# Mutating a nanobody against a DUF2188 domain-containing protein

The surface covered by this nanobody was a stretch of β-strands and adjoining loops on a DUF2188 domain-containing protein from Luteibacter anthropi. It offered exposed aromatic and aliphatic side chains, bordered by charged groups. All structures and binding effects described here came from a prediction model, and none from a laboratory experiment.

Target sequence: MSPIFIFYPEINGRSWRVLVSGGKKTEFAKEGQAVAFAMSSAETLKRRGRAVKVFKESLAGHWVQLPIPVSSTQLPLGG

Starting nanobody: DVQLVESGGGLVQPGGSLRLSCAASESIFSIDILAWYRQGPGEQRELVAVIMDEDEPWYADSVKGRFTISRDNAKNMVYLLMSNLRPEDTAVYYCNRGSNGPWGQGTQVTVSS

Predicted complex (target, then binder):
């Protein structure tokens, strides 16, 4: 299973960080950008036959699993 | 808030082993994800290993096959067993439930020939 982690910004930071299994950390200014990148990455891994789960960190420090859409190409708004 | 205190670091030769411990101040039974991070000299803190309740543990590629994360909910402990240590594993190691502080003091691991 290939997890994708979306990290809440650090106390004094403003960037959302996304870690894709086996990949590099990527930083985003906004939550929506980080989530979109994570879902695009998840779709790519699923197309390669990998089991994938996306986890997002809440403000309270809890990890929440996000559902992965099965629909169209992962492009920004209307794709 | 749960407090996490790291211990078990030290000086070891390349190829050596250490087991790091992370003691929690209260029950971690309901905490789904716990992790080890490390920060080397002049580097940003990086995620090393993650233990998840319903899935197999995850490891960064640089440590996969050499490090093992585990937890003991009854003792409120998280462990990192490190084997076949390399100089690039030299860092301060931290445990946390996320990446958004507070961070403990950490435990120093030094791998030197």

Residues were numbered sequentially along each chain, without an antibody numbering scheme. At the start, the binder's Ile33 in CDR1, Leu47 in the framework, and Val50, Met52 and Trp58 in CDR2 covered a hydrophobic patch that included target Phe5, Phe7, Leu19, Phe55 and Trp63. CDR3 made polar contacts around target Glu57 and His62. Each step mutated the baseline, meaning the best design up to that point, and was compared with it.

## Step 1: p.Glu56Trp

Predicted affinity fell with p.Glu56Trp. The CDR2 glutamate had only grazed target Met1, and with tryptophan in its place the model found no reliable binding geometry. So faint an original contact did little to explain the loss, and the baseline was retained.

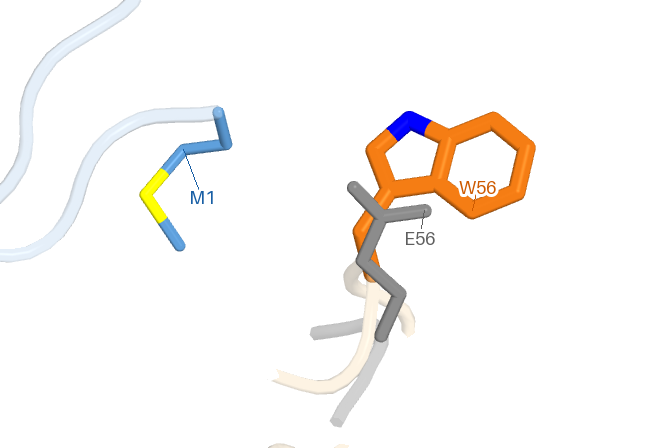
The p.Glu56Trp site beside target Met1, with the old side chain gray, the new one orange and target residues blue. The close-ups each come from a single predicted structure, whose polar contacts are dashed; a bond that most other predictions lack is treated as absent in the text.

## Step 2: p.Ser99Val/p.Asn100Thr

The CDR3 variant p.Ser99Val/p.Asn100Thr was more likely to bind, by the model, and became the baseline. Val99 gave up serine's side-chain hydrogen bond to target Glu57 but kept the backbone one, and rested against target Phe7, Glu10 and Glu57.

Asn100 had bonded to the backbone of target Ile11. Thr100 instead lay against target Tyr8 and Glu57, hydrogen-bonding to Glu57 and to the backbone of Ser58, Leu59 and Gly61. Threonine's methyl and hydroxyl groups plausibly suited this partly aromatic, partly polar site, although either mutation could have supplied the gain.

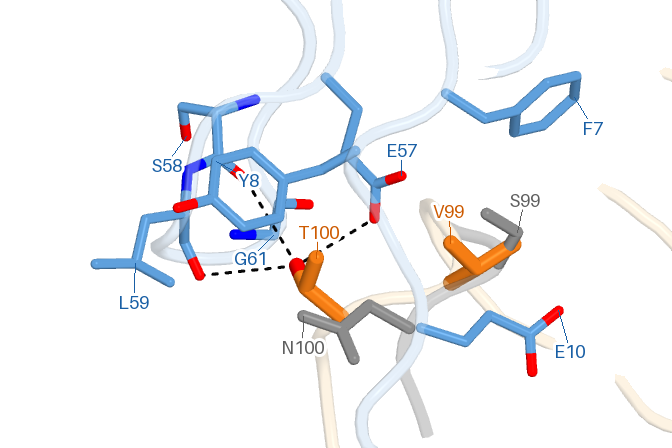
The p.Ser99Val/p.Asn100Thr sites with target Phe7, Tyr8, Glu10, Glu57 and Ser58.

## Step 3: p.Trp58Leu

With p.Trp58Leu, predicted affinity fell sharply. The CDR2 tryptophan had spanned target Pro3, Phe5 and Leu19, whereas the leucine variant could not be placed with confidence. Leucine is also hydrophobic, so the broad, flat indole ring was probably what this patch required. Trp58 stayed.

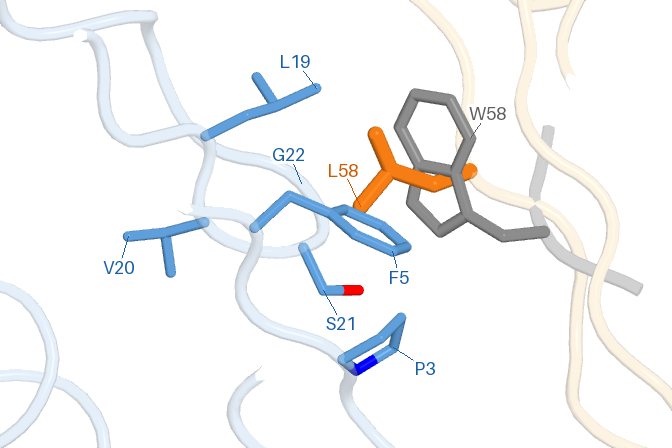
The p.Trp58Leu site facing target Pro3, Phe5 and Leu19.

## Step 4: p.Val99Thr/p.Gly101His

Predicted affinity rose with p.Val99Thr/p.Gly101His, and both CDR3 mutations were carried forward. Thr99 kept valine's branched shape and its contact with target Phe7, let go of Glu10, and restored a side-chain hydrogen bond to Glu57. His101 leaned on target Gly61, which glycine had scarcely reached. Meanwhile, the binder's Thr100 lost its side-chain bond and packing with target Glu57. The new hydroxyl, the added histidine surface or both may have outweighed that loss.

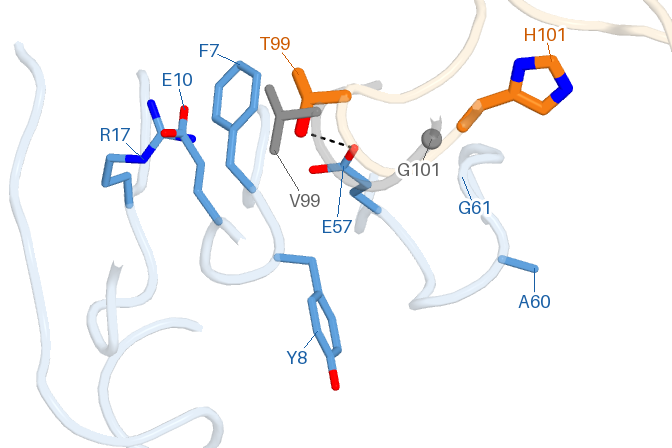
The p.Val99Thr/p.Gly101His sites with target Phe7, Glu10, Glu57 and Gly61.

## Step 5: p.Gly98Phe/p.Thr100Ile

The model rated p.Gly98Phe/p.Thr100Ile much less likely to bind, and the pair was discarded. In CDR3, Gly98 had shared a main-chain hydrogen bond with target Gly61; Phe98 lacked it, though it touched target Glu57, Gly61, His62 and Trp63. Ile100 met target Tyr8 and Leu59 but made none of threonine's hydrogen bonds. The binder's Leu47 and Arg97 also lost their packing with target Phe7 and His62, respectively. Added hydrophobic surface seemed a poor substitute for polar contacts here.

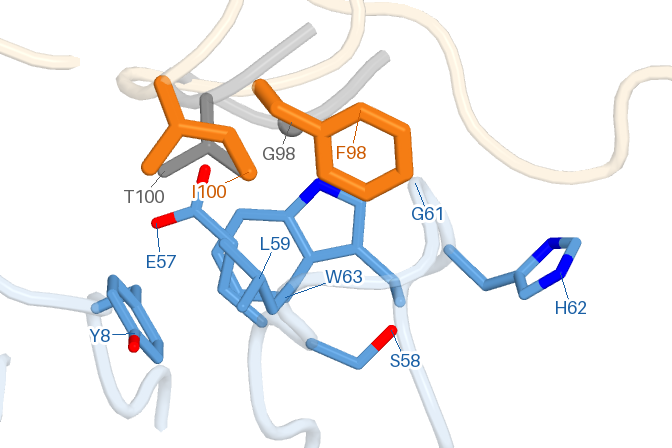
The p.Gly98Phe/p.Thr100Ile sites with target Tyr8, Glu57, Leu59, Gly61, His62 and Trp63.

## Step 6: p.Pro57Thr

The mutation p.Pro57Thr lowered predicted affinity and was not kept. Neither residue at this CDR2 position made a lasting contact with the target. Nearby, however, the binder's Asp55 lost touch with target Met1 and Lys53, and its salt bridge to Lys53 passed to the binder's Glu56. Proline restricts backbone rotation, so it may have held its neighbors in position.

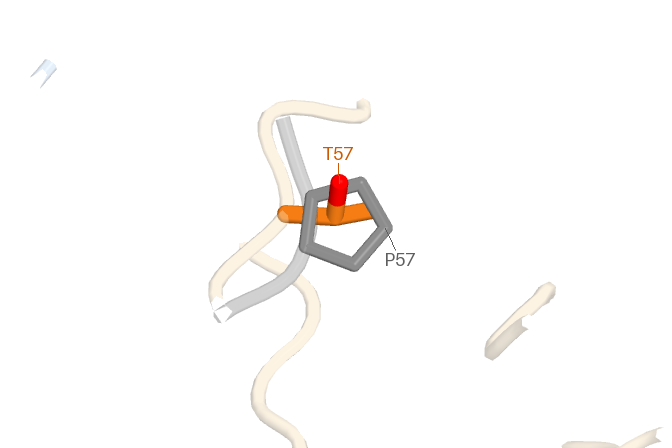
The p.Pro57Thr site, with no target residue close enough to be drawn.

## Step 7: p.Gly98Tyr/p.Gly98-neighbor p.His101Phe

A steep fall in predicted affinity followed p.Gly98Tyr/p.His101Phe, leaving the baseline unchanged. Both original CDR3 residues had engaged target Gly61, Gly98 through its backbone and His101 by packing. The variant yielded no trustworthy complex. Tyrosine may have crowded the space that glycine left open, but its effect could not be separated from that of Phe101.

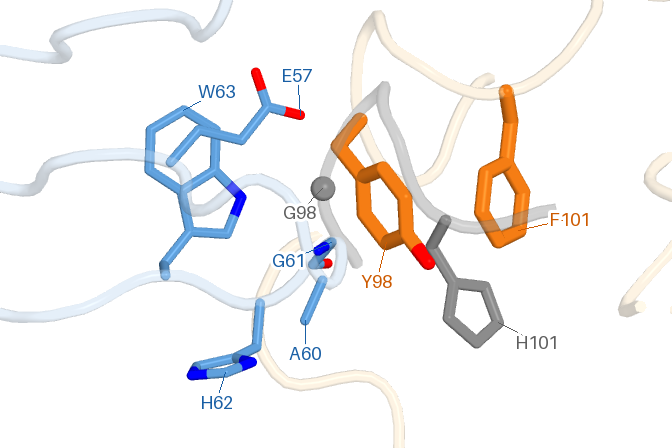
The p.Gly98Tyr/p.His101Phe sites near target Glu57, Gly61, His62 and Trp63.

## Step 8: p.Asp55Arg/p.Gly98His

The variant p.Asp55Arg/p.Gly98His was far less likely to bind, by the model, and was set aside. Asp55 in CDR2 had touched target Met1 and formed a salt bridge with Lys53, while Gly98 had bonded to target Gly61. No convincing arrangement emerged afterward. Arginine would bring a positive charge toward the lysine, and histidine would add a ring to CDR3; either might have been responsible.

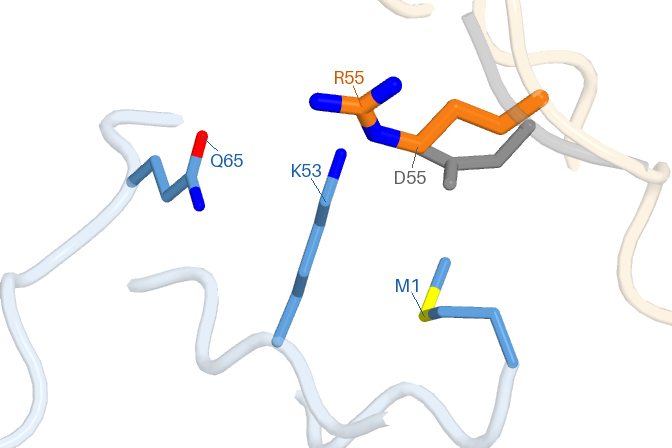
The p.Asp55Arg site near target Met1 and Lys53, with the variant laid onto the baseline's pose.

## Step 9: p.Gly98Ser/p.Thr99Asp

Predicted affinity dropped heavily with p.Gly98Ser/p.Thr99Asp, so the baseline stood. Gly98 had bonded to target Gly61, and Thr99 had touched target Phe7 while bonding to Glu57. The model could not settle on a complex for the variant. Aspartate would replace a hydrogen-bond donor with a negative charge beside that glutamate, a plausible source of repulsion, though this step alone could not assign the blame.

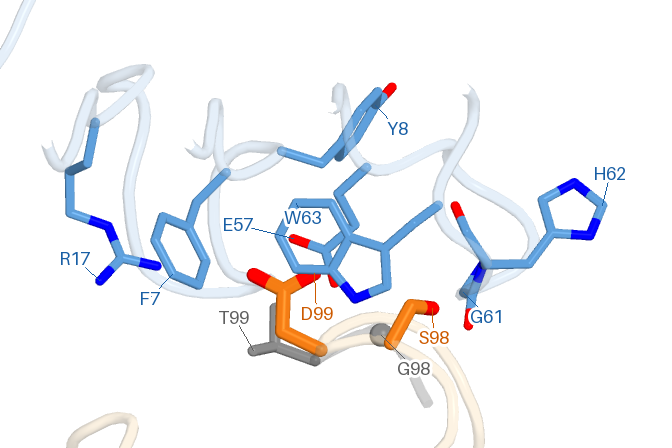
The p.Gly98Ser/p.Thr99Asp sites near target Phe7, Glu57 and Gly61, superimposed on the baseline's pose.

## Step 10: p.Thr99His

On its own, p.Thr99His reduced predicted affinity, and threonine was retained. His99 touched target Phe7 and Glu10 and kept the backbone bond to Glu57, but lost the side-chain bond. The binder's Thr100 regained contacts with target Glu57, while Gly98 lost its bond to target Gly61 and Arg97 its packing with target His62. Framework Leu47 shifted from target Phe7 to Leu19. The larger ring apparently unsettled the fit beyond its own site.

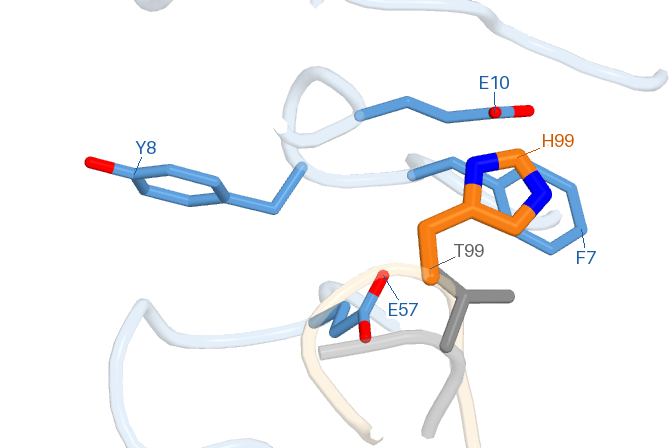
The p.Thr99His site with target Phe7, Tyr8, Glu10 and Glu57.

## Step 11: p.Thr100Asp

The single mutation p.Thr100Asp made binding much less likely, by the model, and was rejected. Thr100 had rested on target Tyr8 and bonded to Glu57 and the backbone of Ser58, Leu59 and Gly61. With aspartate, the binder's placement became uncertain. A carboxylate cannot donate hydrogen bonds to backbone carbonyls, and it was probably also repelled by target Glu57.

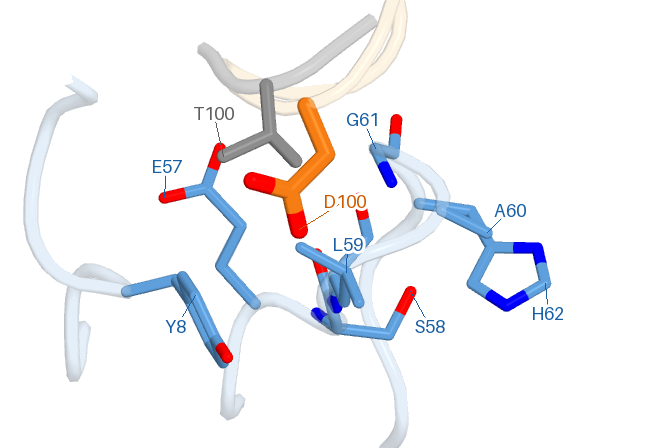
The p.Thr100Asp site near target Tyr8 and Glu57 through Gly61, overlaid on the baseline's pose.

## Step 12: p.Thr99Ile/p.Thr100Ser

For p.Thr99Ile/p.Thr100Ser, predicted affinity fell a long way, and both threonines stayed. They had contacted target Phe7, Tyr8 and the Glu57 region, but the variant gave no dependable pose. Isoleucine removed a hydroxyl and added bulk, while serine removed a methyl group. Since the earlier valine at position 99 had been accommodated without a hydroxyl, size or lost packing seemed likelier explanations.

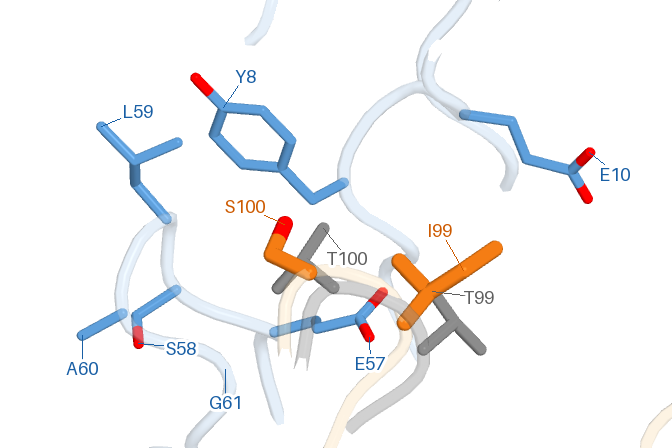
The p.Thr99Ile/p.Thr100Ser sites with target Tyr8, Glu10, Glu57 and Ser58.

## Step 13: p.Thr100Arg

By the model, p.Thr100Arg was less likely to bind, and it was dropped. Arg100 touched target Tyr8, Glu57, Leu59 and Gly61 and bonded to the backbone of Pro9 and Leu59, giving up threonine's bonds to Ser58 and Gly61. The binder's Thr99 and His101 also gained hydrogen bonds to the target backbone. However, its Trp58 came away from target Phe5 and Leu19, and Leu47 traded target Phe7 for Leu19. Accommodating the long side chain may have cost more at the hydrophobic patch than it gained locally.

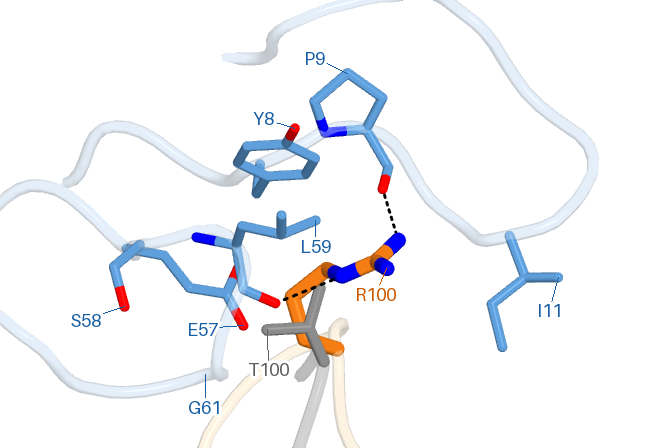
The p.Thr100Arg site with target Tyr8, Pro9, Glu57, Leu59 and Gly61.

## Step 14: p.Arg97Glu/p.Gly98Asn

The CDR3 pair p.Arg97Glu/p.Gly98Asn caused a large fall in predicted affinity and was not adopted. Glu97 preserved the backbone bond to target Trp63 but lost arginine's contact with His62. Asn98 touched target Glu57, Gly61, His62 and Trp63 and bonded to the Gly61 backbone, while the binder's Thr100 lost bonds to target Glu57 and Leu59. The charge reversal near an acidic residue or asparagine's bulk could have been at fault.

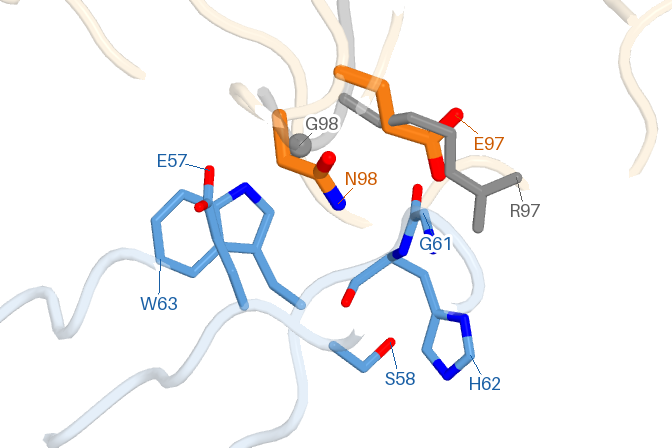
The p.Arg97Glu/p.Gly98Asn sites with target Glu57, Gly61, His62 and Trp63.

## Step 15: p.Asp55Thr/p.Arg97Pro

Binding became far less likely, by the model, with p.Asp55Thr/p.Arg97Pro, and the baseline held. Asp55 had paired with target Lys53, and Arg97 had met target His62 and bonded through its backbone to Trp63. The variant's position was unresolved. Threonine cannot form a salt bridge, and proline lacks an amide hydrogen and constrains the chain, so both sites may have suffered.

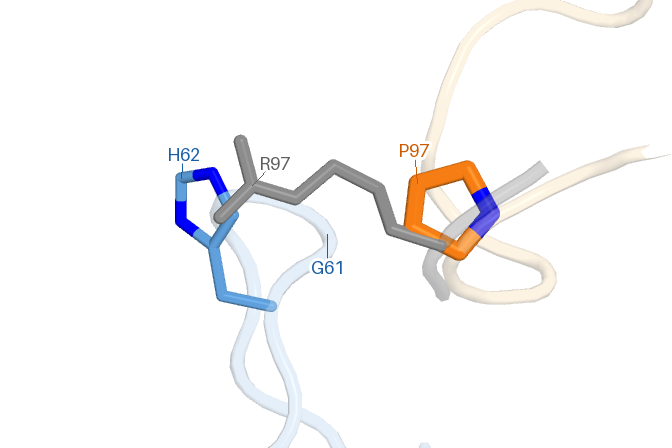
The p.Arg97Pro site beside target Gly61 and His62.

## Step 16: p.Ile33Tyr/p.Met52Asp

Predicted affinity fell markedly with p.Ile33Tyr/p.Met52Asp, and neither mutation was kept. Ile33 in CDR1 had nestled against target Phe55 and Trp63, and Met52 in CDR2 against target Met1 and Phe55. No credible complex was obtained for the variant. Burying aspartate on this nonpolar surface would be costly, and tyrosine may have overfilled isoleucine's space.

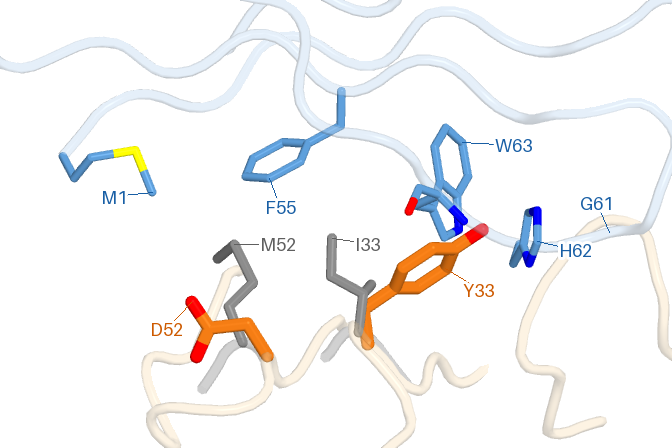
The p.Ile33Tyr/p.Met52Asp sites near target Met1, Phe55 and Trp63, laid onto the baseline's pose.

## Step 17: p.Gly98Ser

With p.Gly98Ser alone, predicted affinity rose sharply, establishing a new baseline. Where glycine had made a main-chain bond to target Gly61, Ser98 bonded to the backbone of Gly61 and His62 and fitted against Glu57, His62 and Trp63. The binder's Thr100 lost bonds to target Glu57, Leu59 and Gly61 but settled against Glu57 and Ser58.

Serine seemed small enough to fill the gap while satisfying the target's backbone. The same mutation had been present in step 9, which now pointed to Asp99 as the liability in that pair.

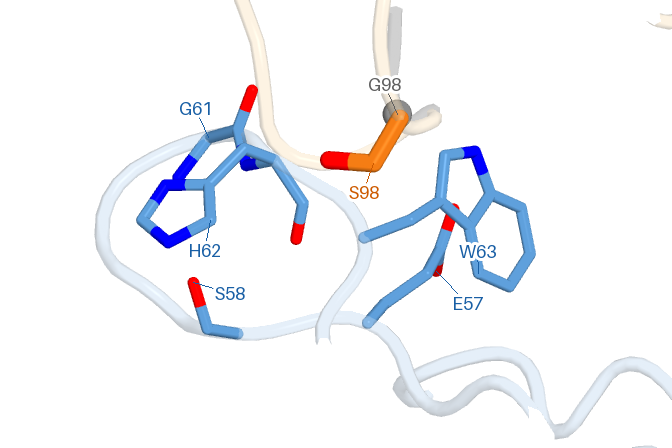
The p.Gly98Ser site with target Glu57, Gly61, His62 and Trp63.

## Step 18: p.Val50Ile/p.Ser98Leu

The variant p.Val50Ile/p.Ser98Leu was much less likely to bind, by the model, and was abandoned. Val50 in CDR2 had rested on target Phe5, and Ser98 had bonded to target Gly61 and His62. The model could no longer position the binder reliably. Leucine's bulk and lack of a hydroxyl offered one explanation, though isoleucine's extra carbon might also have interfered.

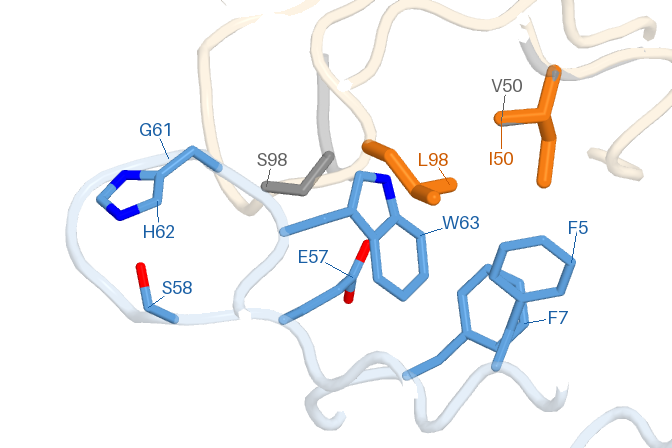
The p.Val50Ile/p.Ser98Leu sites near target Phe5, Gly61 and His62, superimposed on the baseline's pose.

## Step 19: p.Met52Phe

Predicted affinity rose with p.Met52Phe, which was retained. Phe52 in CDR2 kept methionine's contacts with target Met1 and Phe55 and extended them to Pro3 and Phe5. The binder's Asp55 packed less against target Lys53, but their salt bridge survived. A rigid aromatic ring probably covered this hydrophobic patch more fully than a flexible methionine.

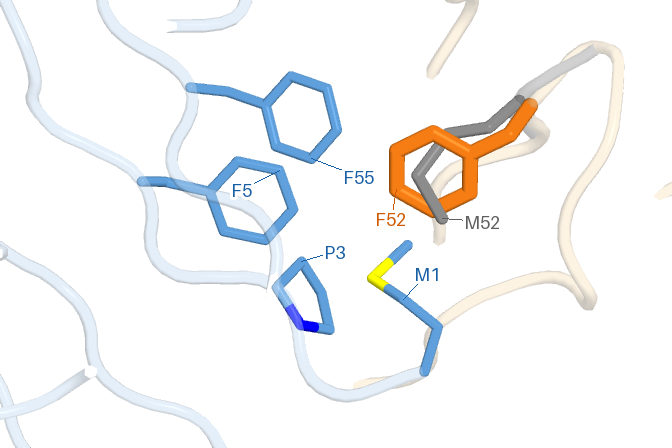
The p.Met52Phe site with target Met1, Pro3, Phe5 and Phe55.

## The resulting design

The best design carried p.Met52Phe/p.Gly98Ser/p.Ser99Thr/p.Asn100Thr/p.Gly101His. Its predicted affinity was far higher than that of the starting nanobody, and its interface was modelled with confidence.

Final nanobody: DVQLVESGGGLVQPGGSLRLSCAASESIFSIDILAWYRQGPGEQRELVAVIFDEDEPWYADSVKGRFTISRDNAKNMVYLLMSNLRPEDTAVYYCNRSTTHPWGQGTQVTVSS

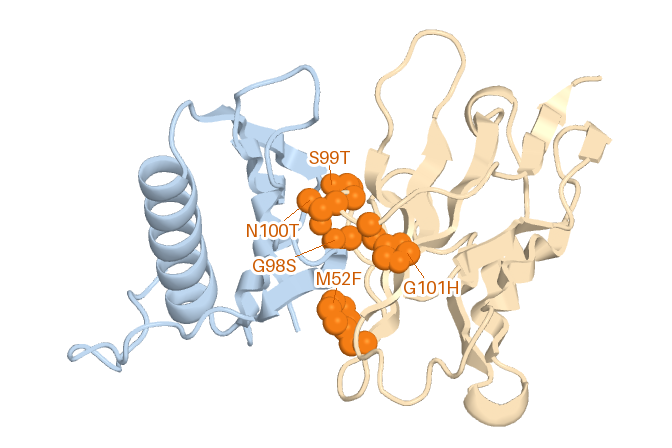
The whole final complex, with the target pale blue, the binder pale orange and side chains that differ from the start as orange spheres.

## What the predictions favored on this target

On the hydrophobic patch, the predictions favored broad aromatic side chains: the binder's Trp58 over target Pro3, Phe5 and Leu19, and its Phe52 over target Met1, Pro3, Phe5 and Phe55. The binder's aliphatic Ile33, Leu47 and Val50 completed the cover. At the edge, its Asp55 paired with target Lys53, apparently helped by the binder's Pro57.

Along target Glu57 through Trp63, they favored small hydroxyl-bearing residues in CDR3. Ser98, the largest gain traced to one mutation, bonded to the target backbone, while Thr99 and Thr100 combined hydrogen bonds with packing against target Phe7 and Tyr8. The binder's Arg97 and His101 flanked them, although neither was tested alone.

The predictions disfavored aspartate at binder positions 99 and 100, near target Glu57, as well as the larger His99 and Arg100. Every variant with a residue bigger than serine at position 98 also lost ground, though each carried a second mutation. Shrinking Trp58, replacing Pro57 and putting tryptophan at binder position 56 were likewise changes to avoid.